# Fitting an antibody to Helicobacter ThiS, mutation by mutation

Let's begin with a leucine. It sits in a loop between an asparagine and a glutamate, a greasy side chain with polar neighbors. It belongs to our target, the sulfur carrier protein ThiS from Helicobacter, and our binder was an antibody Fv. Nothing here was tested at the bench: the structures and all effects on binding were computed.

Target sequence: MQVRLNGKNISTQTTTLLHLLQEYKIDTKSIAVAINLEVIKRDKWDTHSLKEGDTIECLTFLGGG

Starting antibody: VH: QVQLVQSGAEVKKPGSSVKVSCKTSGGDFDDFVINWVRQAPGQGPEWMGRVFPLFGTTNYAQKFQGRITITADKSTSTAYMELSSLTSEDTAIYYCARLEVRGRERSLGYWGQGTLVTVSS VL: QSVLTQPPSASGTPGQRVTISCSGSSSNIGARGVNWYQHLPGTAPKLLMSSNNYRASGVPARFSGSKSGTSASLAISGLRSEDEADYYCASLEARTLDWVFGGGTKLTVL

Numbering runs sequentially along each chain. I'll label antibody residues heavy or light, and any other residue is the target's.

Our leucine was Leu37, and at the start heavy Arg50, heavy Leu99 and light Leu97 lay against it. Nearby, heavy Phe52 and heavy Phe55 reached the strand residue Leu59, while light Arg32 hydrogen-bonded to Asn36 and Thr55. At each step a script mutated the working design, meaning the best so far, and the variant was compared with it.

## Step 1: heavy T57I, heavy L99D, light A94L

Heavy T57I, heavy L99D and light A94L together ranked about level with the start, which remained the working design. Heavy Ile57 rested on Glu57, giving up the threonine's contact with Leu59 and hydrogen bond to the Thr60 backbone. Heavy Asp99 left Leu37, and light Leu94 lost the backbone bond to Thr55. The antibody shifted, and gains such as a salt bridge from heavy Asp31 to Lys41 may have offset those losses.

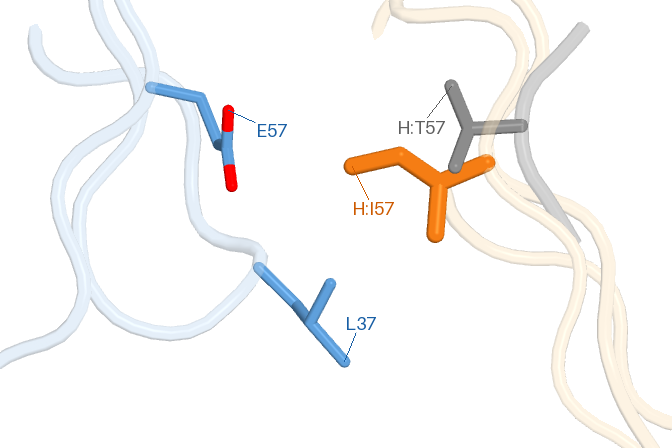
Heavy T57I beside target Leu37 and Glu57, with the old side chain gray, the new one orange and target residues blue. These views use one predicted model apiece and draw its polar contacts as dashes; only those that persist from model to model count as bonds in the text.

## Step 2: light A94Y

Light A94Y, in CDR-L3, was predicted to strengthen binding, and became part of the working design. The alanine had offered a backbone hydrogen bond to Thr55. The tyrosine lay against Gly53 and hydrogen-bonded to the backbones of Glu52 and Gly53. Glycine leaves the main chain exposed, which plausibly suits a flat ring with a polar tip. Meanwhile, heavy Phe52 traded Leu59 for Ala34, and heavy Phe55 gained Val33 and Ala34 while leaving Phe61.

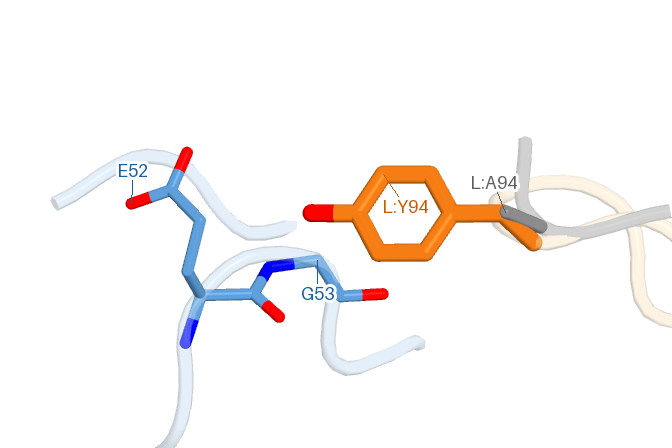
Light A94Y with target Glu52 and Gly53.

## Step 3: heavy V101P, light Y94Q, light L97Q

Combining heavy V101P, light Y94Q and light L97Q was predicted to be severely damaging. The model could not place this variant reliably, so we can reason only from what was removed: a valine against Glu38, the ring on Gly53, and a leucine against Asn36 and Leu37. Glutamine is probably a poorer cover for Leu37, and proline may have constrained CDR-H3.

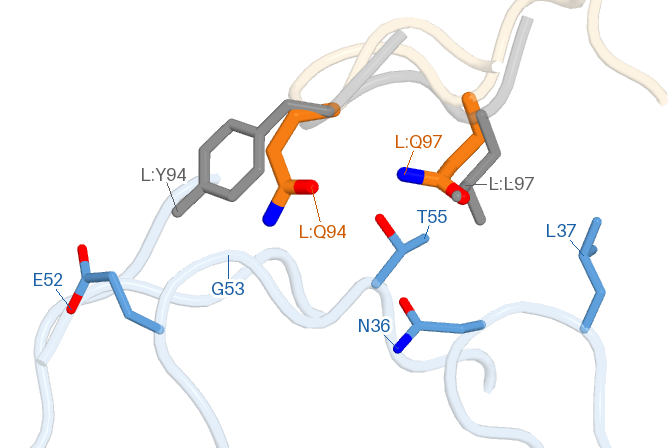
Light L97Q and Y94Q with target Asn36, Leu37, Glu52, Gly53 and Thr55.

## Step 4: heavy R104Q, light Y94M, light R95V

With heavy R104Q, light Y94M and light R95V, the variant scored below the working design. Heavy Gln104 removed a positive charge near Lys51, which might sound helpful. But the pose moved, and light Met94 only grazed Thr55, without the tyrosine's bonds. Light Val95 kept the backbone bond to Thr55 and leaned on Arg4, losing a hydrogen bond to Asn9. Any of these could have contributed.

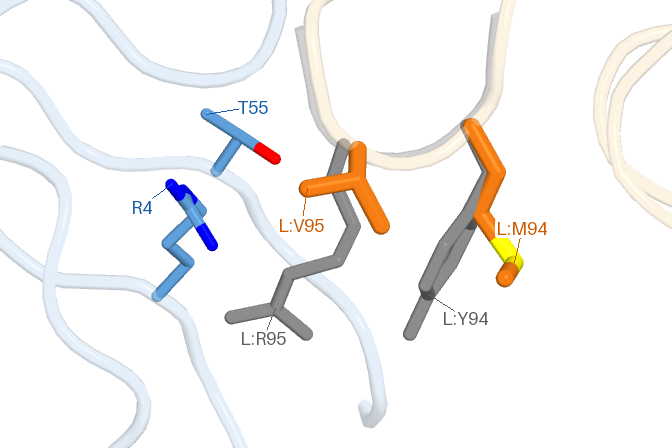
Light R95V and Y94M with target Arg4 and Thr55.

## Step 5: heavy F55S, heavy G103L, light L97V

Heavy F55S, heavy G103L and light L97V ranked far lower, with no dependable pose. Heavy Phe55 had spread across two strands, Ala32 to Ala34 and Glu57 to Leu59, and serine is presumably too small and polar to cover them. The variant also shortened light Leu97 beside Leu37 and added bulk at heavy Gly103 near Glu38, so the cause stayed uncertain.

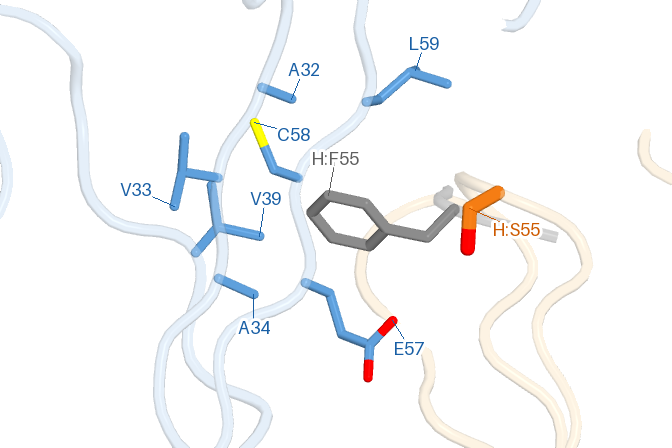
Heavy F55S with target Ala32 to Ala34, Val39 and Glu57 to Leu59.

## Step 6: heavy E105R, heavy R106H, light R32Y

The trio of heavy E105R, heavy R106H and light R32Y was computed to be favorable, and all three were carried forward. Heavy His106 preserved the arginine's hydrogen bond to the Asn36 backbone. Light Tyr32 hydrogen-bonded to Asn36, which light Arg32 had by then only brushed. Heavy position 105 had no lasting contact before or after.

Now look at their neighbors. Heavy Gly103 gained a backbone bond to Glu38, and heavy Arg104 gained a bond to the Glu52 backbone and a salt bridge with Asp54. A better-seated CDR-H3 may explain the gain, though no single mutation can claim it.

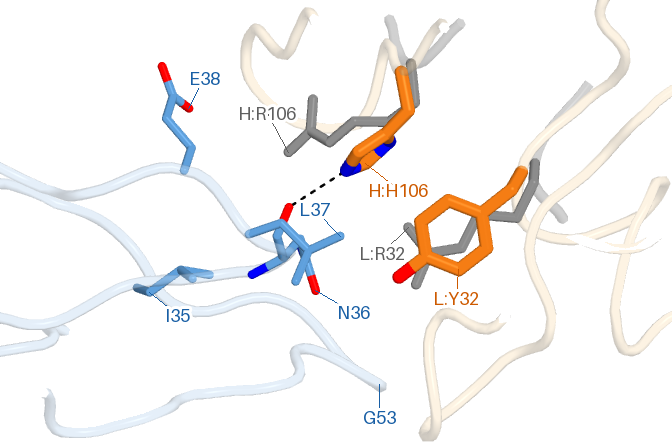
Heavy R106H and light R32Y with target Asn36, Leu37, Glu38 and Gly53.

## Step 7: light A56P

Light A56P was predicted to be tolerated, ranking about the same, and was not kept. Neither alanine nor proline at this CDR-L2 position made steady contact with the target, which fits the lack of effect.

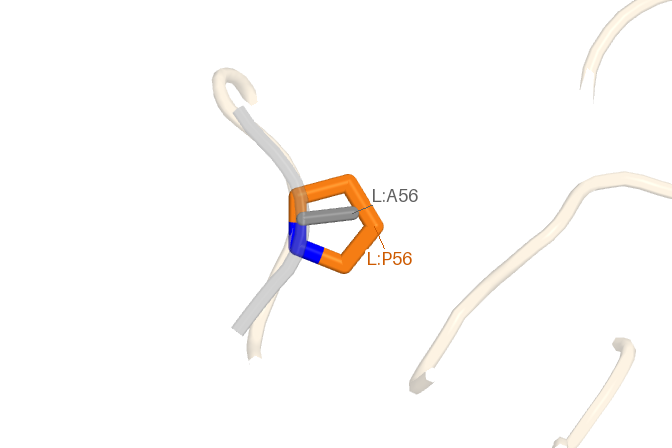
Light A56P, with no target residue near enough to be drawn.

## Step 8: heavy R50F, heavy V101T, heavy G103N

Heavy R50F, V101T and G103N scored above the working design, and this variant took its place. Heavy Phe50 met Leu37 as the arginine had, but with an uncharged ring, arguably a better partner for leucine. Heavy Thr101 stayed against Glu38, and heavy Asn103 retained the backbone bond to it. Heavy Val33 also reached Leu37, and heavy Arg104 exchanged the Glu52 backbone for that of Ser49, coming close to Lys51 again. The credit belongs to the set.

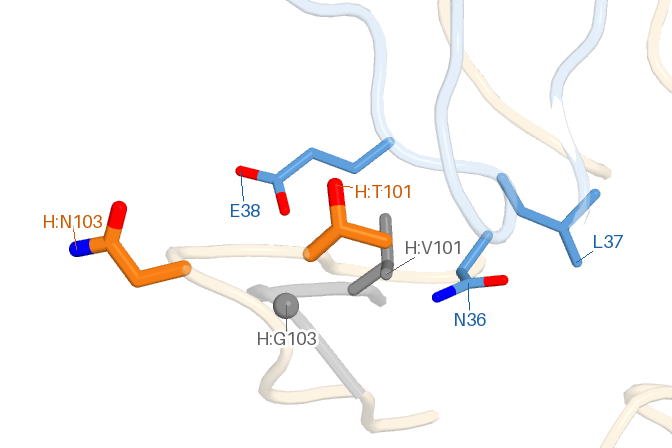
Heavy V101T and G103N with target Asn36, Leu37 and Glu38.

## Step 9: light R95N

On its own, light R95N was predicted to weaken binding sharply. The backbone hydrogen bond to Thr55 survived, but the contact with Gly53 disappeared. Arginine's reach, or its charge near an acidic loop, may have mattered, although so modest a change in contacts hardly explains so large a drop.

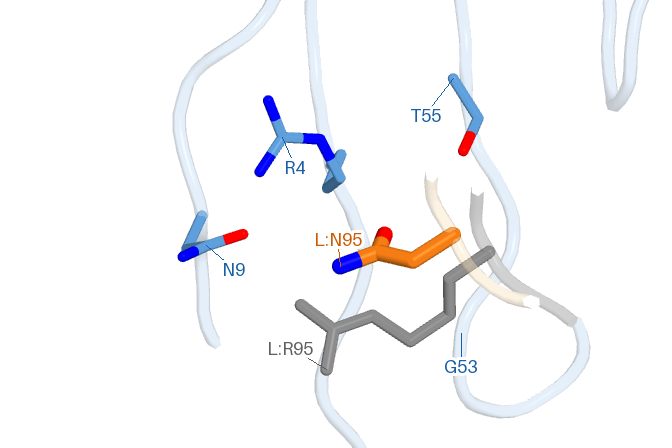
Light R95N with target Arg4, Asn9, Gly53 and Thr55.

## Step 10: heavy F50I, heavy L99I, heavy R102I

Three isoleucines, heavy F50I, L99I and R102I, were computed to be highly unfavorable, leaving the pose unresolved. Heavy Phe50 and heavy Leu99 had both pressed on Leu37, while heavy Arg102 had scarcely reached Glu38. Isoleucine is hydrophobic too, but branches close to the backbone, so shape may have mattered as much as greasiness.

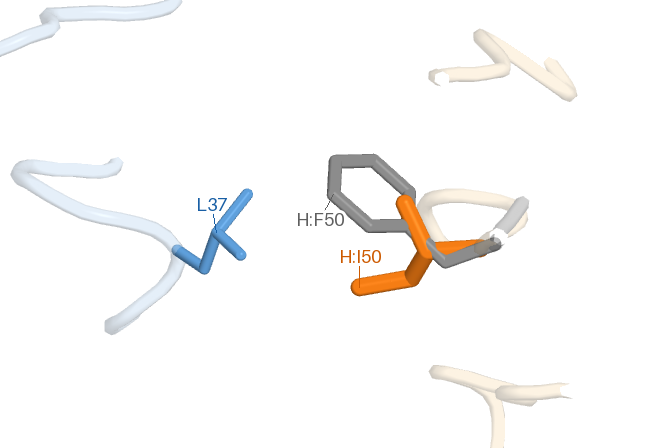
Heavy F50I with target Leu37.

## Step 11: heavy T57N, heavy R104H, light L97Q

A variant with heavy T57N, heavy R104H and light L97Q scored far below the working design and had no trustworthy pose. Heavy Arg104 had bonded to Glu38 and the Ser49 backbone, lain along Lys51 and paired with Asp54. Histidine, shorter and mostly neutral, would struggle to do all that. The residues against Glu57 and Leu37 changed as well, which clouds the interpretation.

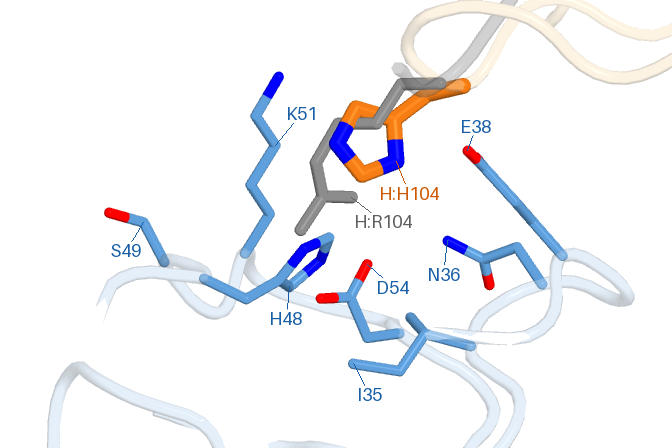
Heavy R104H with target Glu38, Ser49, Lys51 and Asp54.

## Step 12: heavy L54I, heavy F55W, light R95A

Heavy L54I, heavy F55W and light R95A were predicted to be very damaging, and no clear placement emerged. Heavy Leu54 had touched Ala32, next to heavy Phe55 on the strands. Tryptophan may have been too large there, but light Arg95 was also lost, and replacing that alone had already been costly.

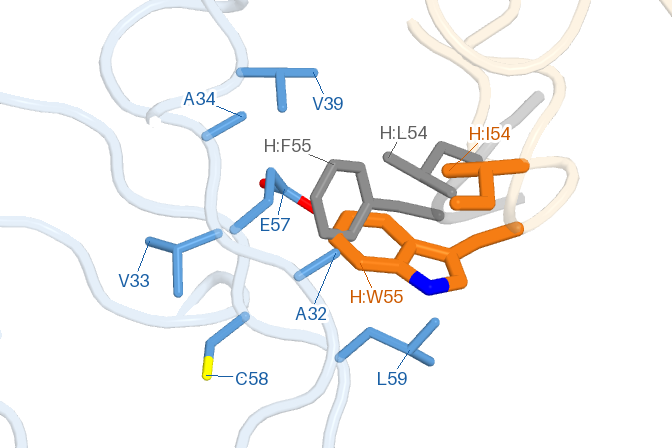
Heavy F55W and L54I with target Ala32 to Ala34, Val39 and Glu57 to Leu59.

## Step 13: heavy F52G, heavy F55Y, heavy L99V

After heavy F52G, F55Y and L99V, the design ranked much lower. This time the antibody adopted a different pose. Heavy Tyr55 left the strands for Glu38, Ile40, Lys44 and His48, hydrogen-bonding to Glu38 and His48. Heavy Gly52 lacked the ring that had covered Ala34, Leu37 and Val39, and heavy Val99 hardly reached Leu37. The new contacts apparently could not replace that hydrophobic core.

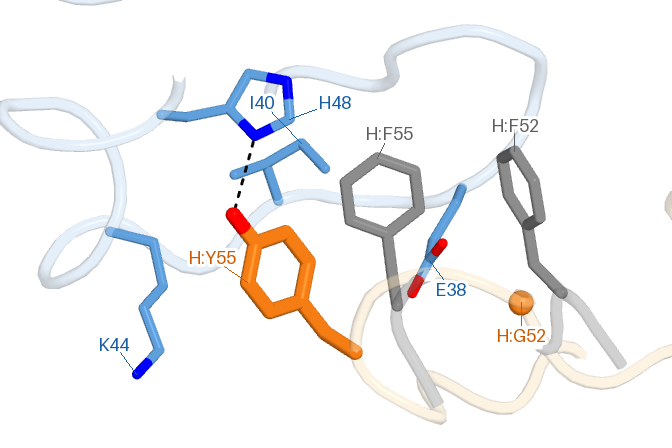
Heavy F55Y and F52G with target Glu38, Ile40, Lys44 and His48.

## Step 14: heavy F52V, light Y32Q, light Y94H

Heavy F52V with light Y32Q and Y94H was predicted to weaken binding greatly, and the pose became uncertain. Valine probably could not span Ala34, Leu37 and Val39, nor histidine match the tyrosine's reach to the Glu52 backbone. Light Tyr32 had by now been only skimming Asn36, so its contacts offer little explanation.

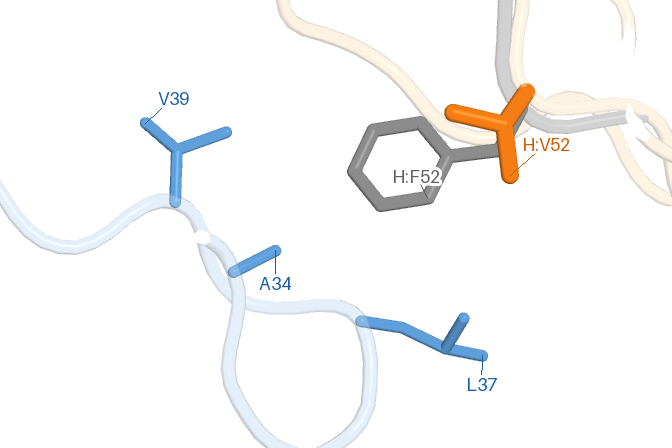
Heavy F52V with target Ala34, Leu37 and Val39.

## Step 15: heavy D31N, heavy N103G, heavy R104G

The model found heavy D31N, N103G and R104G strongly unfavorable and gave no reliable complex. Heavy Asp31 had been marginal, near Val39, and glycine at heavy 103 had bonded to Glu38 in an earlier design. Suspicion therefore falls on losing heavy Arg104 and its salt bridge, perhaps compounded by adjacent glycines loosening the loop.

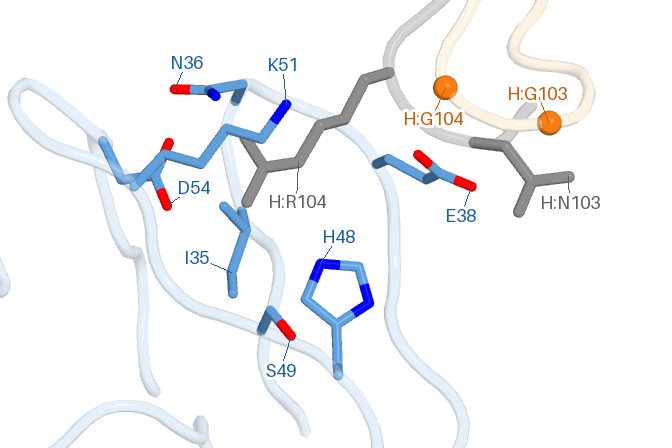
Heavy R104G and N103G with target Glu38, Ser49, Lys51 and Asp54.

## Step 16: heavy F52D, heavy F55S, heavy N103S

Heavy F52D, F55S and N103S ranked far beneath the working design, without a convincing pose. Both rings over the strands gave way to small polar side chains, one of them charged, a likely mismatch for alanine, valine and leucine. Heavy Asn103 had bonded to Glu38 through its backbone, which serine could in principle still do.

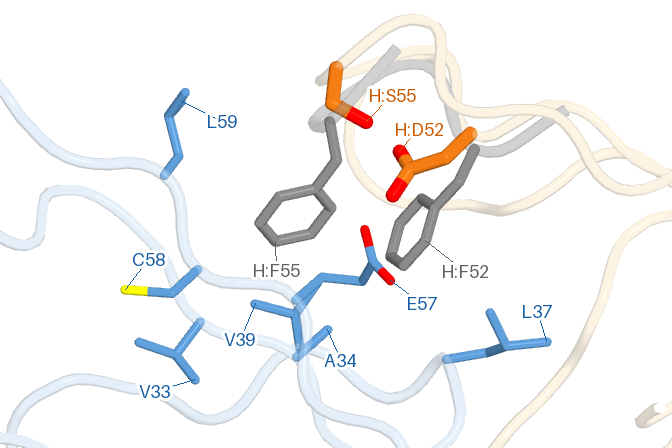
Heavy F55S and F52D with target Ala34, Leu37, Val39 and Leu59.

## Step 17: heavy F50L, heavy L99W, heavy R104L

Heavy F50L, L99W and R104L were computed to be deeply unfavorable, and the antibody could not be placed with confidence. Around Leu37, one partner shrank and another grew, possibly spoiling the fit. Leucine at heavy 104 could also supply neither the side-chain bond to Ser49 nor the charge for Asp54.

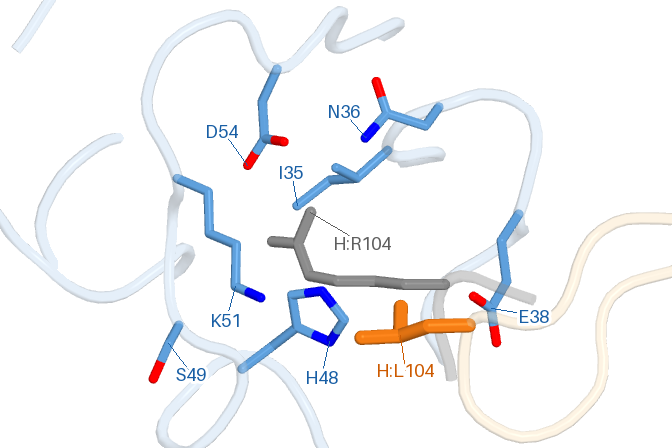
Heavy R104L with target Glu38, Ser49, Lys51 and Asp54.

## What this target wants

The best design overall came from step 8. It ranked far higher than the start, with a confidently predicted interface, and carried heavy R50F, V101T, G103N, E105R and R106H with light R32Y and A94Y.

Final antibody: VH: QVQLVQSGAEVKKPGSSVKVSCKTSGGDFDDFVINWVRQAPGQGPEWMGFVFPLFGTTNYAQKFQGRITITADKSTSTAYMELSSLTSEDTAIYYCARLETRNRRHSLGYWGQGTLVTVSS VL: QSVLTQPPSASGTPGQRVTISCSGSSSNIGAYGVNWYQHLPGTAPKLLMSSNNYRASGVPARFSGSKSGTSASLAISGLRSEDEADYYCASLEYRTLDWVFGGGTKLTVL

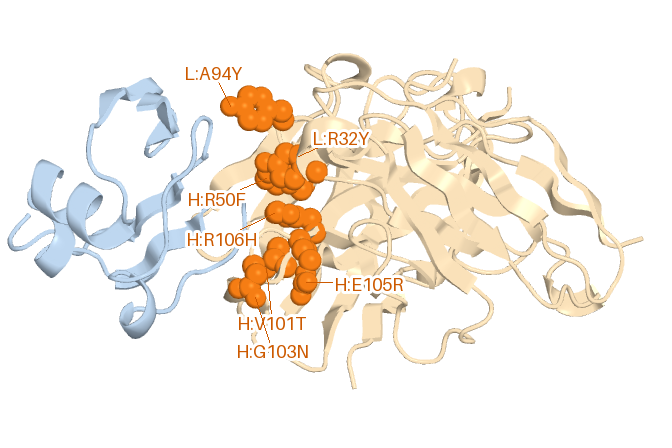
The final complex, with the target pale blue, the antibody pale orange and side chains that differ from the start as orange spheres.

So what should you take home? The predictions favored surrounding Leu37 with well-fitted hydrophobic side chains: heavy Val33, Phe50, Phe52 and Leu99, plus light Leu97. Over the neighboring strands, they favored phenylalanine at heavy 52 and 55.

Around that core, they favored partners for exposed backbone and acidic residues: light Tyr94 at Glu52 and Gly53, light Arg95 at Gly53 and Thr55, heavy His106 at Asn36, and heavy Arg104 at Ser49 and Asp54, despite nearby Lys51. Backbone bonds from heavy 103 and 104 held Glu38.

They argued against shrinking the rings or making them polar, reshaping the residues around Leu37, and replacing either of those arginines. Only light Tyr94 and light Arg95 were isolated by single mutations at the interface, so the rest of this advice is inferred from combinations.